The target was a DUF3077 domain-containing protein from Pseudomonas.

Target sequence: MKPPSFDELDSEAARRALDFYLNPTTSQRPVTDEPLVVAREDLNADEAITHAAALLRSVAATVFEAAEHQRGTVRDSLYTVMHLMNMARALLDRYIIEQEKADTQ

Starting binder sequence: SRLLKRALALQREAIELLVSAIQQLPEKDKPEISAALSLVQEGMQIVAEATGDPEIIREVNEFVAESKAKVS

Predicted starting complex, target first:
Amino acid sequence: MKPPSFDELDSEAARRALDFYLNPTTSQRPVTDEPLVVAREDLNADEAITHAAALLRSVAATVFEAAEHQRGTVRDSLYTVMHLMNMARALLDRYIIEQEKADTQ
Amino acid sequence: SRLLKRALALQREAIELLVSAIQQLPEKDKPEISAALSLVQEGMQIVAEATGDPEIIREVNEFVAESKAKVS
């Protein structure tokens, strides 16, 4: 079977993000965090969308792998998540293609 | 499990990027990106439920609700 396109090299970034999720008591910048609800790389919208699409490809691969360790409705739900990520990625890829067309005119 | 938590971490990062993008986009481009955001939010909640951990489920639901507020 051919899984979705998958990049195992994303595991370090995923581990970092997971550590943040699991360590809510580690308060690096608790006070003036009002405008930063989003991941900070100072990306413009097109860059953020491109990066998000790559992350969704990694999520799809990750949930596909996770589904292989599950059974029943949980397994089916994880396959559904893979589909949802691929659909979301298709919308982002369409936007990226449209922006590339505009840029080459 | 570790894979489910990894998926949640990546989905969180993707949601934050999409929220940031939506806040920067002209109105004509927002609906398509918002549709993608909604799909990721739904998927994240499903992954959270698959963990079977009530604390993770609550935290994800709060995060998703907050992310929805940021783009509404």

All structures and all effects on binding described here were computed, and none was measured.

## Step 1: Arg6 and Glu32

Binder Arg6 was mutated to Glu and Glu32 to Leu, and computed binding went up by a large margin. In the first helix, Arg6 had rested against target Thr62, which Glu6 only grazed. In the second helix, Glu32 had touched target Leu91 and formed a salt bridge with Arg94. Leu32 gave up that charge pair and lay against Leu91, Arg94 and Tyr95, and the binder settled into a somewhat different position.

A leucine, an aromatic ring and the aliphatic stem of an arginine can form a largely nonpolar surface, which plausibly suited Leu better than a carboxylate. Because the mutations came together, their contributions could not be separated. Both were kept in the parent sequence, the best design so far and the basis for subsequent steps.

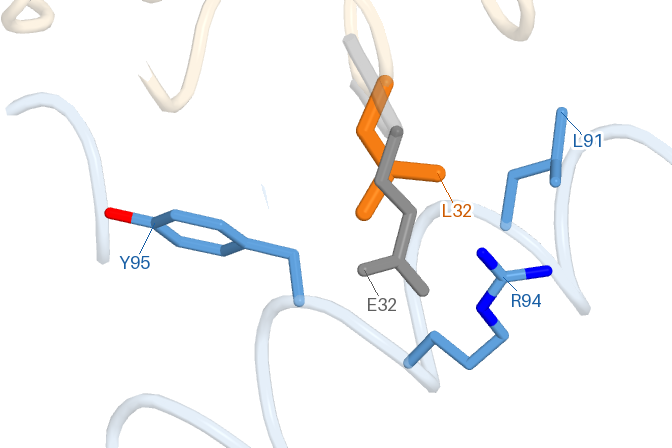
Binder Glu32 to Leu beside target Leu91, Arg94 and Tyr95, with the old side chain in gray, the new one in orange and target residues in blue. Dashes in these pictures mark polar contacts in a single prediction; some don't hold up in repeat predictions, and the text doesn't count them.

## Step 2: Phe63

Changing Phe63 to Met, in the binder's third helix, was predicted to diminish binding greatly. Neither residue made a consistent contact with the target, and the one addition elsewhere, between binder Leu17 and target Arg40, did not explain the loss. The aromatic ring may have helped hold the binder's own helices in place. Phe63 was retained.

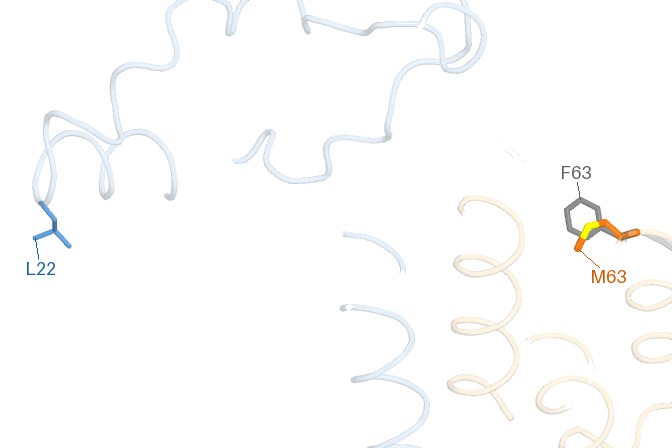
Binder Phe63 to Met, shown with target Leu22.

## Step 3: Phe63

With Phe63 mutated to Leu, the design ranked lower than the parent sequence. Leu63 also stayed clear of the target. Binder Lys5 picked up contacts with target Tyr21 and Leu22, and binder Leu17 again reached target Arg40, yet the mutation was not kept. The drop was smaller than with Met, but the failure of both aliphatic replacements suggested an indirect role that depended on the size or shape of Phe.

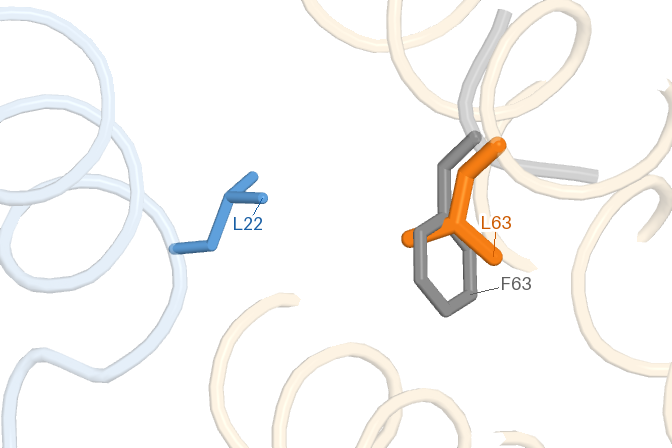
Binder Phe63 to Leu, shown with target Leu22.

## Step 4: Gln11 and Leu25

Mutating binder Gln11 to Lys and Leu25 to Pro sent computed binding sharply down. In the parent sequence, Gln11 touched target Val59, while Leu25, in the loop after the first helix, lay against target Ala45 and Tyr95. The variant could not be placed reliably on the target, so its contacts were unknown. Lys may have brought a charge too near a nonpolar surface, or Pro may have distorted the loop and removed a useful side chain. Both mutations were discarded.

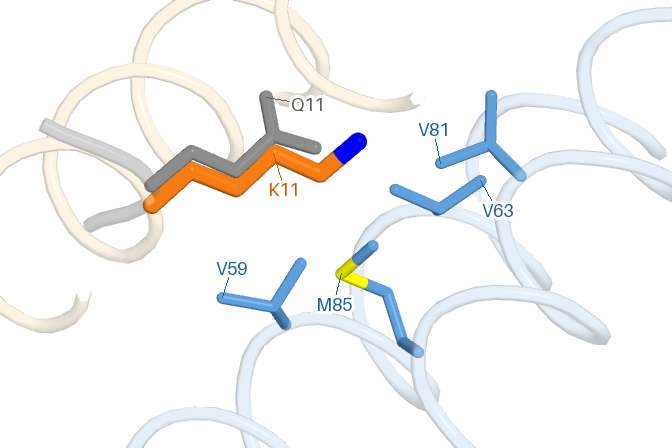
Binder Gln11 to Lys, shown with target Val59, Val63, Val81 and Met85.

## Step 5: Arg12

Binder Arg12 to Gln left computed binding essentially unchanged. Neither side chain at this first-helix position engaged the target in a lasting way, so the positive charge appeared to matter little. The parent sequence kept Arg12.

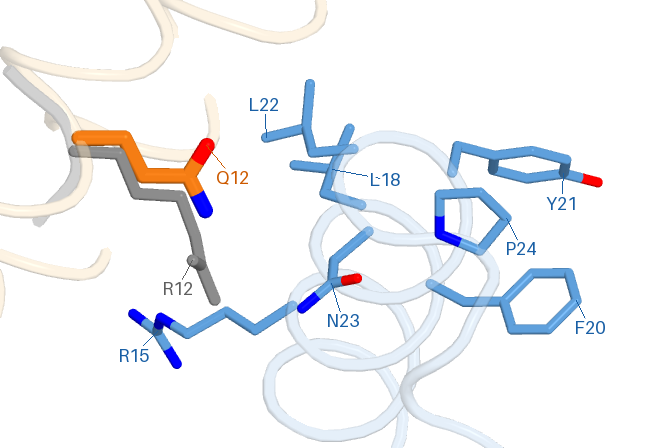
Binder Arg12 to Gln, shown with target Arg15, Leu18 and Phe20 through Pro24.

## Step 6: Leu17

Shortening binder Leu17 to Ala was predicted to boost binding. From the first helix, Leu17 had reached target Ala48, His51 and Ala52, whereas Ala17 touched only Ala48. The design thus improved while this position covered less of the target. One possible reason was that the helices passed too closely here to accommodate Leu comfortably, and that a small, helix-favoring residue let them fit together better. Ala17 entered the parent sequence.

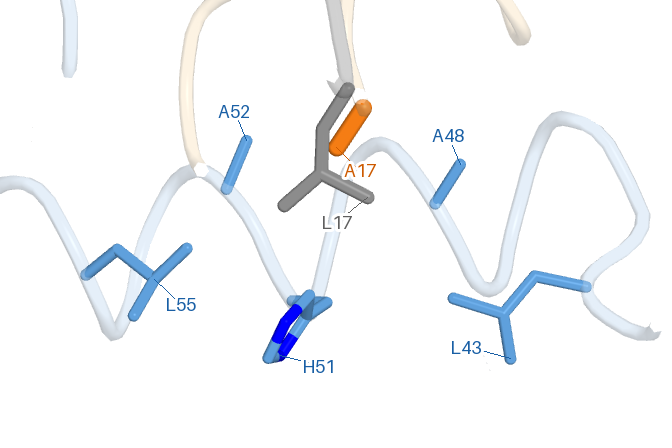
Binder Leu17 to Ala, shown with target Leu43, Ala48, His51, Ala52 and Leu55.

## Step 7: Ala21

When binder Ala21 was mutated to Val, the design ranked far lower. Ala21, a helical turn beyond Ala17, had fitted against target Ala45 and Ile49. No dependable arrangement of the complex was obtained with Val, so the cause could only be inferred. Its branched side chain was probably too bulky for this close approach, and Val is also less favorable than Ala in a helix. Ala21 stayed.

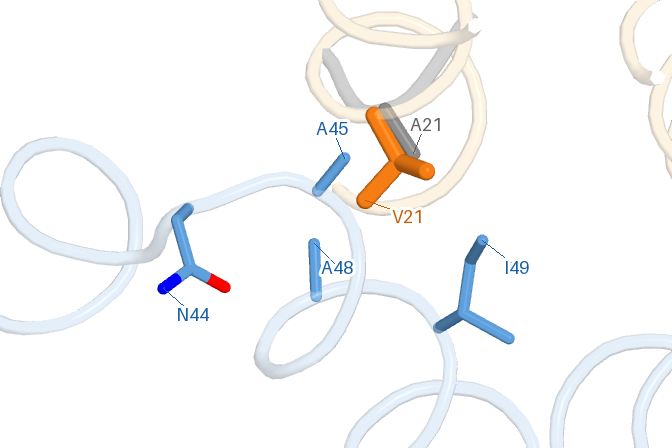
Binder Ala21 to Val near target Asn44, Ala45, Ala48 and Ile49, with the variant overlaid on the earlier design's pose.

## Step 8: Val40 and Glu55

Binder Val40 to Ala was combined with Glu55 to Gln, and computed binding went down steeply. Val40, in the second helix, had nestled against target Leu56 and Met85, which Ala40 scarcely reached. The binder moved on the target, and the contact between its Ala50 and target Leu78 disappeared. Binder position 55, in the third helix, lay away from the interface with either residue.

An underfilled hydrophobic site at position 40 was the more obvious explanation, although an indirect effect of Gln55 could not be excluded. Neither mutation was carried forward.

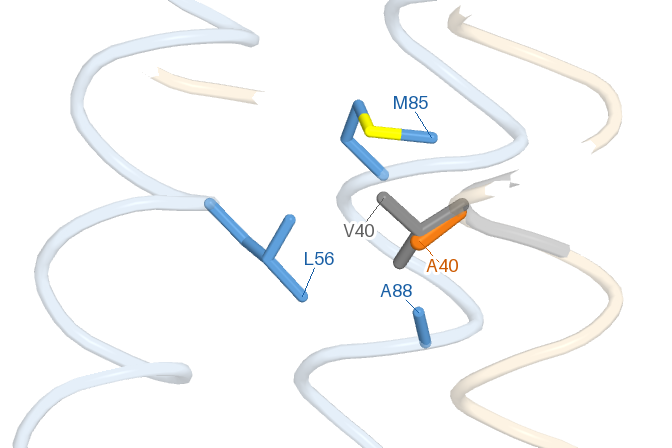
Binder Val40 to Ala, shown with target Leu56, Met85 and Ala88.

## Step 9: Ala50

The design with binder Ala50 mutated to Met ranked about level with the parent sequence. Ala50, late in the second helix, had touched target Leu78, and Met extended to Val74 and Ser77 as well. Meanwhile, binder Leu4 lost target Leu78 and binder Ile46 lost target Ser77. The longer side chain seemed to take over surface that its neighbors had already covered, and it was not adopted.

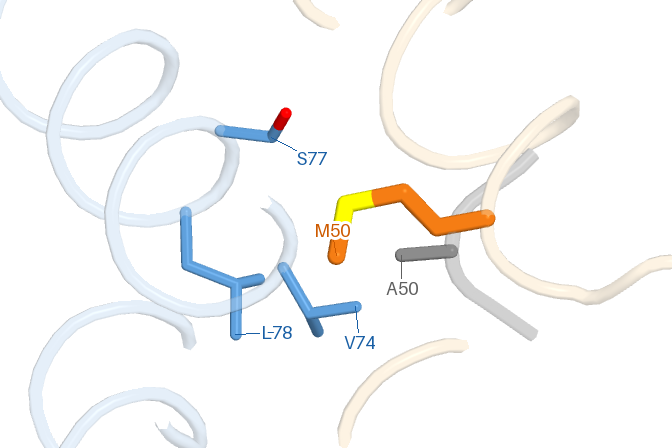
Binder Ala50 to Met, shown with target Val74, Ser77 and Leu78.

## Step 10: Leu8 and Gln11

Together, Leu8 to Met and Gln11 to Tyr in the binder's first helix were predicted to diminish binding. Position 8 had no regular partner on the target before or after. Tyr11 preserved the contact that Gln had made with target Val59 and added Met85. Binder Leu4 and Ala7 gained contacts with target Ala66 and Thr62, respectively, while binder Leu32 lost target Arg94.

The aromatic ring may have favored one end of the interface at the expense of the other, but an effect of Met8 remained possible. The parent sequence was left as it was.

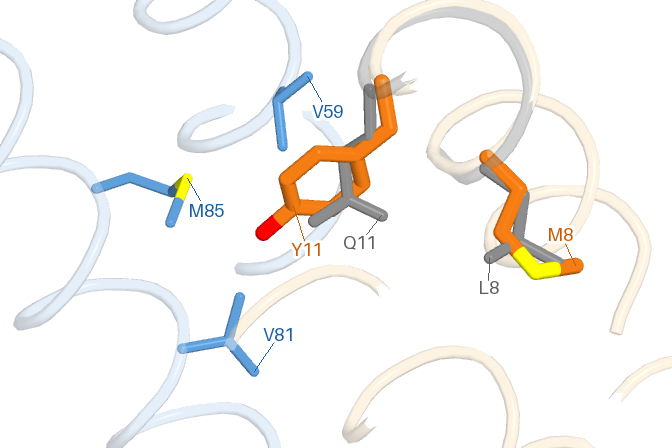
Binder Gln11 to Tyr and Leu8 to Met, shown with target Val59, Val81 and Met85.

## Step 11: Ala17

Computed binding dropped markedly when binder Ala17 was mutated to Ile. The new residue touched target His51 in addition to Ala48, but binder Ala14 lost target Leu56 and binder Ala50 lost target Leu78. Bulk close to the backbone may have wedged the helices apart. Ala had now ranked above both Leu and Ile, consistent with limited room at this position, and it was retained.

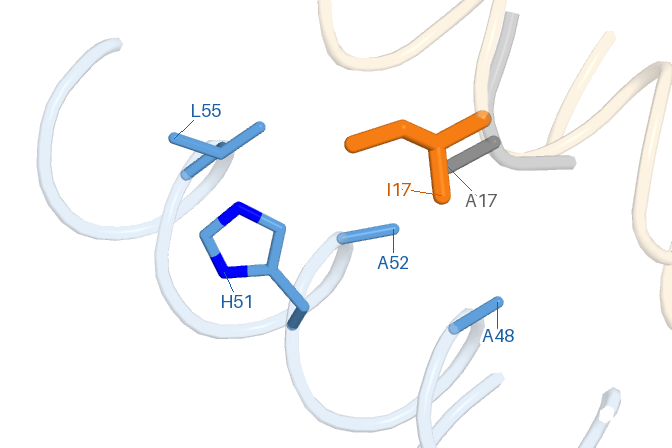
Binder Ala17 to Ile, shown with target Ala48, His51, Ala52 and Leu55.

## Step 12: Gln24 and Ile46

A variant carrying binder Gln24 to Leu and Ile46 to His ranked lower. At the end of the first helix, Gln24 had hydrogen-bonded to the backbone of target Leu43 and Ala45. Leu24 stayed against target Asn44 and Ala45, but its nonpolar side chain could not form those bonds. In the second helix, Ile46 had contacted target Ser77 and Val81, and the more polar His kept only Val81. Binder Leu25 gained a contact with target Ile49.

Either the missing hydrogen bonds or a poorer fit at position 46 could have accounted for the decline. Both mutations were set aside.

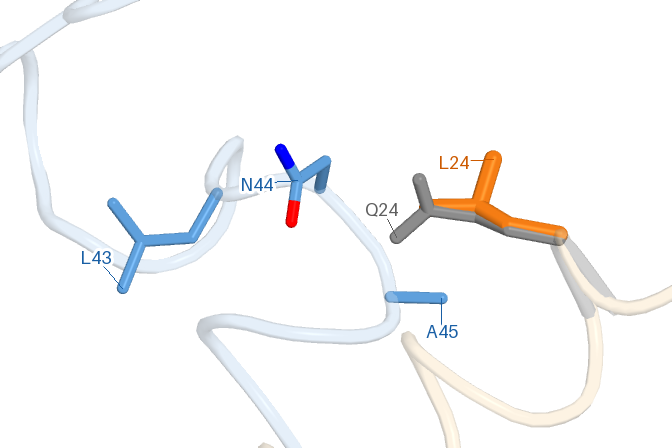
Binder Gln24 to Leu, shown with target Leu43, Asn44 and Ala45.

## Step 13: Leu10

Binder Leu10 was mutated to Lys, and computed binding went up. Leu10, in the first helix, had lain against target Ser58 and Val59. Lys10 maintained those contacts, added Leu55, and formed hydrogen bonds with Ser58 and Thr62. Nearby, binder Glu13 gained a salt bridge with target Arg40, and binder Ala14 came into contact with target Ala52.

Lys appeared well matched to this mixed surface, since its hydrocarbon stem could cover nonpolar residues while its amino group reached the hydroxyls. Lys10 was incorporated into the parent sequence.

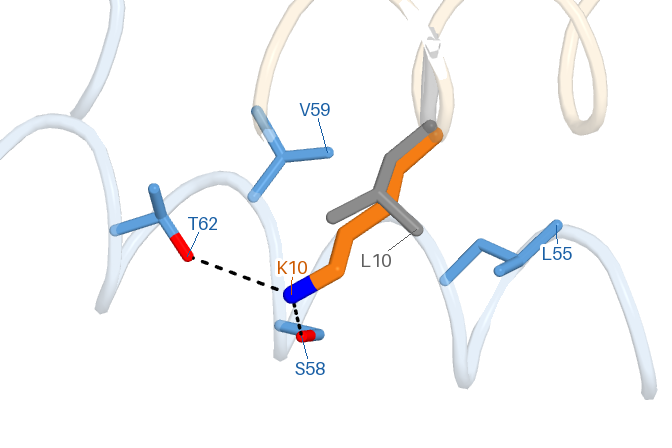
Binder Leu10 to Lys, shown with target Leu55, Ser58, Val59 and Thr62.

## Step 14: Gln24 and Asp29

Pairing binder Gln24 to Ile with Asp29 to Tyr had little net effect on computed binding. Ile24 touched target Glu41, Asn44 and Ala45 but lacked the backbone hydrogen bonds made by Gln. Early in the second helix, Asp29 had touched only target Tyr95, whereas Tyr29 also reached Glu98 and Gln99 and hydrogen-bonded to the latter. Binder Leu25 gained target Ile49, and the salt bridge from binder Glu13 to target Arg40 was lost.

Gains and losses may have canceled, though neither mutation was tested alone. The result indicated that Gln24 was replaceable in at least this combination. The pair was not kept.

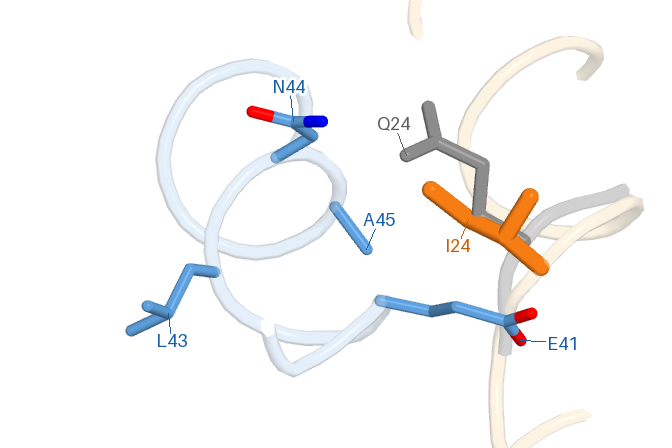
Binder Gln24 to Ile, shown with target Glu41, Leu43, Asn44 and Ala45.

## Step 15: Ala50

Binder Ala50 to Leu was predicted neither to boost nor to diminish binding appreciably. Like Met before it, Leu spread from target Leu78 to Val74 and Ser77, while binder Leu4 and Ile46 lost their respective contacts with Leu78 and Ser77. The repeated pattern suggested that added bulk here merely redistributed the contacts. Ala50 remained.

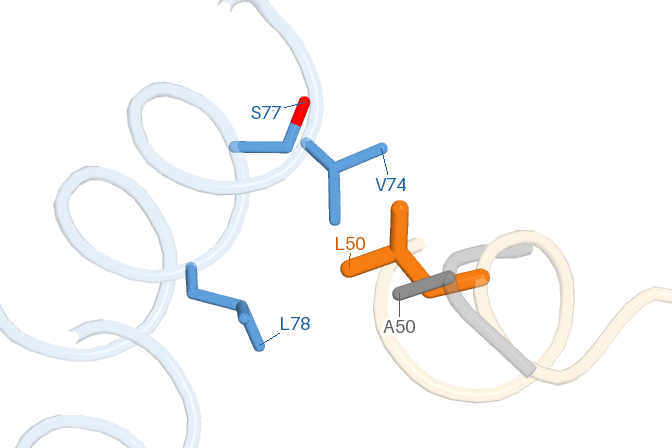
Binder Ala50 to Leu, shown with target Val74, Ser77 and Leu78.

## Step 16: Leu32

Mutation of binder Leu32 to Gln produced a design that ranked far lower. Leu32 had covered target Leu91, Arg94 and Tyr95. Gln32 still touched Leu91 and formed a hydrogen bond to its backbone, but no longer met Arg94 or Tyr95. This single change supported the inference that nonpolar coverage of the patch was worth more than a new hydrogen bond. Leu32 was preserved.

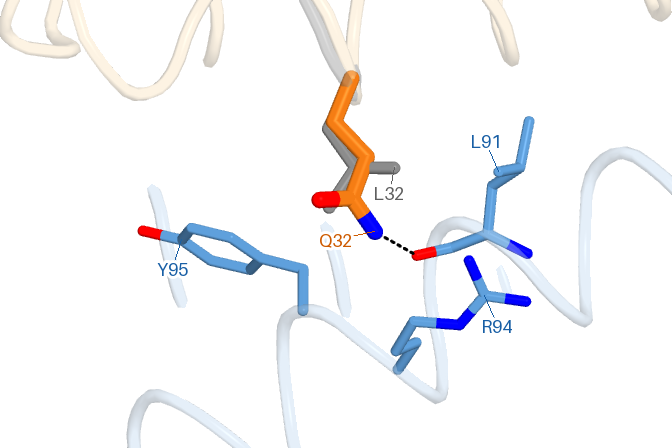
Binder Leu32 to Gln, shown with target Leu91, Arg94 and Tyr95.

## Step 17: Leu32 and Ser38

Binder Leu32 to Gln was introduced together with Ser38 to Asn, and computed binding again fell a long way. Gln32 made the same backbone hydrogen bond and side-chain contact with target Leu91, leaving Arg94 and Tyr95 behind. Position 38, also in the second helix, did not persistently touch the target as Ser or Asn. Gln32 alone had been enough to cause a large loss, and Asn38 did not rescue it. Neither was adopted.

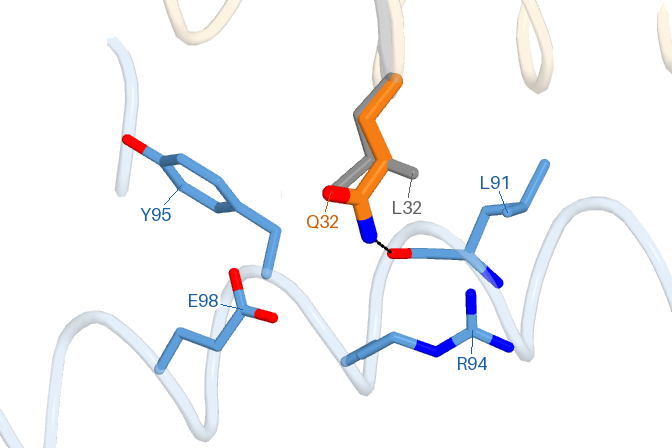
Binder Leu32 to Gln near target Leu91, Arg94, Tyr95 and Glu98, with the old binder overlaid on the new pose.

## Step 18: Gly43

Replacing binder Gly43 with Asp was predicted to diminish binding. Gly43, in the second helix, had only brushed target Val81, Leu84 and Met85. Asp pressed against these residues, and binder Leu4 gained a contact with target Ala66. The extra contact probably came at the cost of burying a carboxylate among hydrophobic side chains with no compensating partner, and crowding may also have contributed. Gly43 was kept.

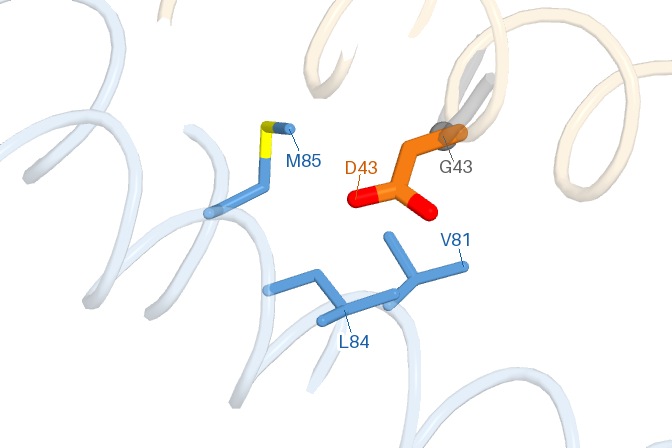
Binder Gly43 to Asp near target Val81, Leu84 and Met85, with the old binder overlaid on the new pose.

## Final design and target preferences

The best design was the one obtained in step 13, which carried Arg6 to Glu, Leu10 to Lys, Leu17 to Ala and Glu32 to Leu. It ranked far higher than the starting binder, and its interface was predicted with confidence.

Final binder sequence: SRLLKEALAKQREAIEALVSAIQQLPEKDKPLISAALSLVQEGMQIVAEATGDPEIIREVNEFVAESKAKVS

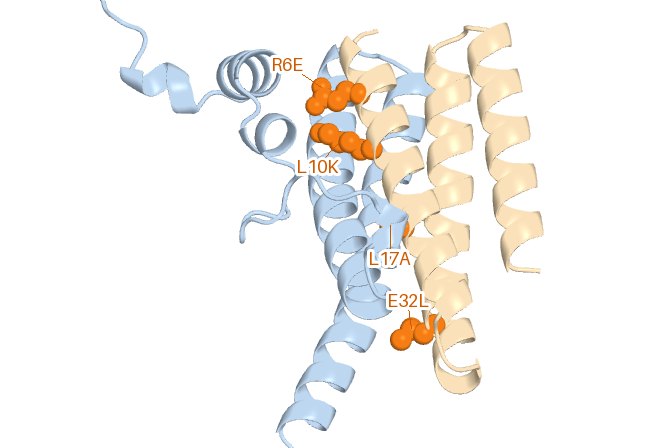
The final complex, with the target in pale blue, the binder in pale orange and the side chains that differ from the start as orange spheres.

The predictions favored two binder helices lying along a mostly hydrophobic, helical target surface. On the first helix, small side chains suited the closest approach, with Ala17 facing target Ala48 and Ala21 facing target Ala45 and Ile49. Binder Lys10 supplied both a nonpolar stem and a hydrogen-bonding tip for the surface spanning target Leu55 to Thr62. Binder Glu13 paired with target Arg40, and binder Gln24 bonded to the target backbone, although both interactions could be lost without net cost when Tyr29 was present.

On the second helix, the predictions favored hydrophobic Leu32 against target Leu91, Arg94 and Tyr95, and probably Val40 against target Leu56 and Met85. Binder Ile33, Ala36, Leu39 and Val47 extended this nonpolar face, as did Leu3, Ala14 and Leu18 on the first helix, but none of these was varied. Binder Phe63 was preferred to Met or Leu despite lying outside the interface.

The changes to avoid, according to the predictions, were larger branched residues at binder positions 17 and 21, polar Gln at 32 and charged Asp at 43, while enlarging Ala50 brought no benefit. Added contacts alone did not raise computed binding, and the favored side chains were those whose size and polarity matched the surface they faced.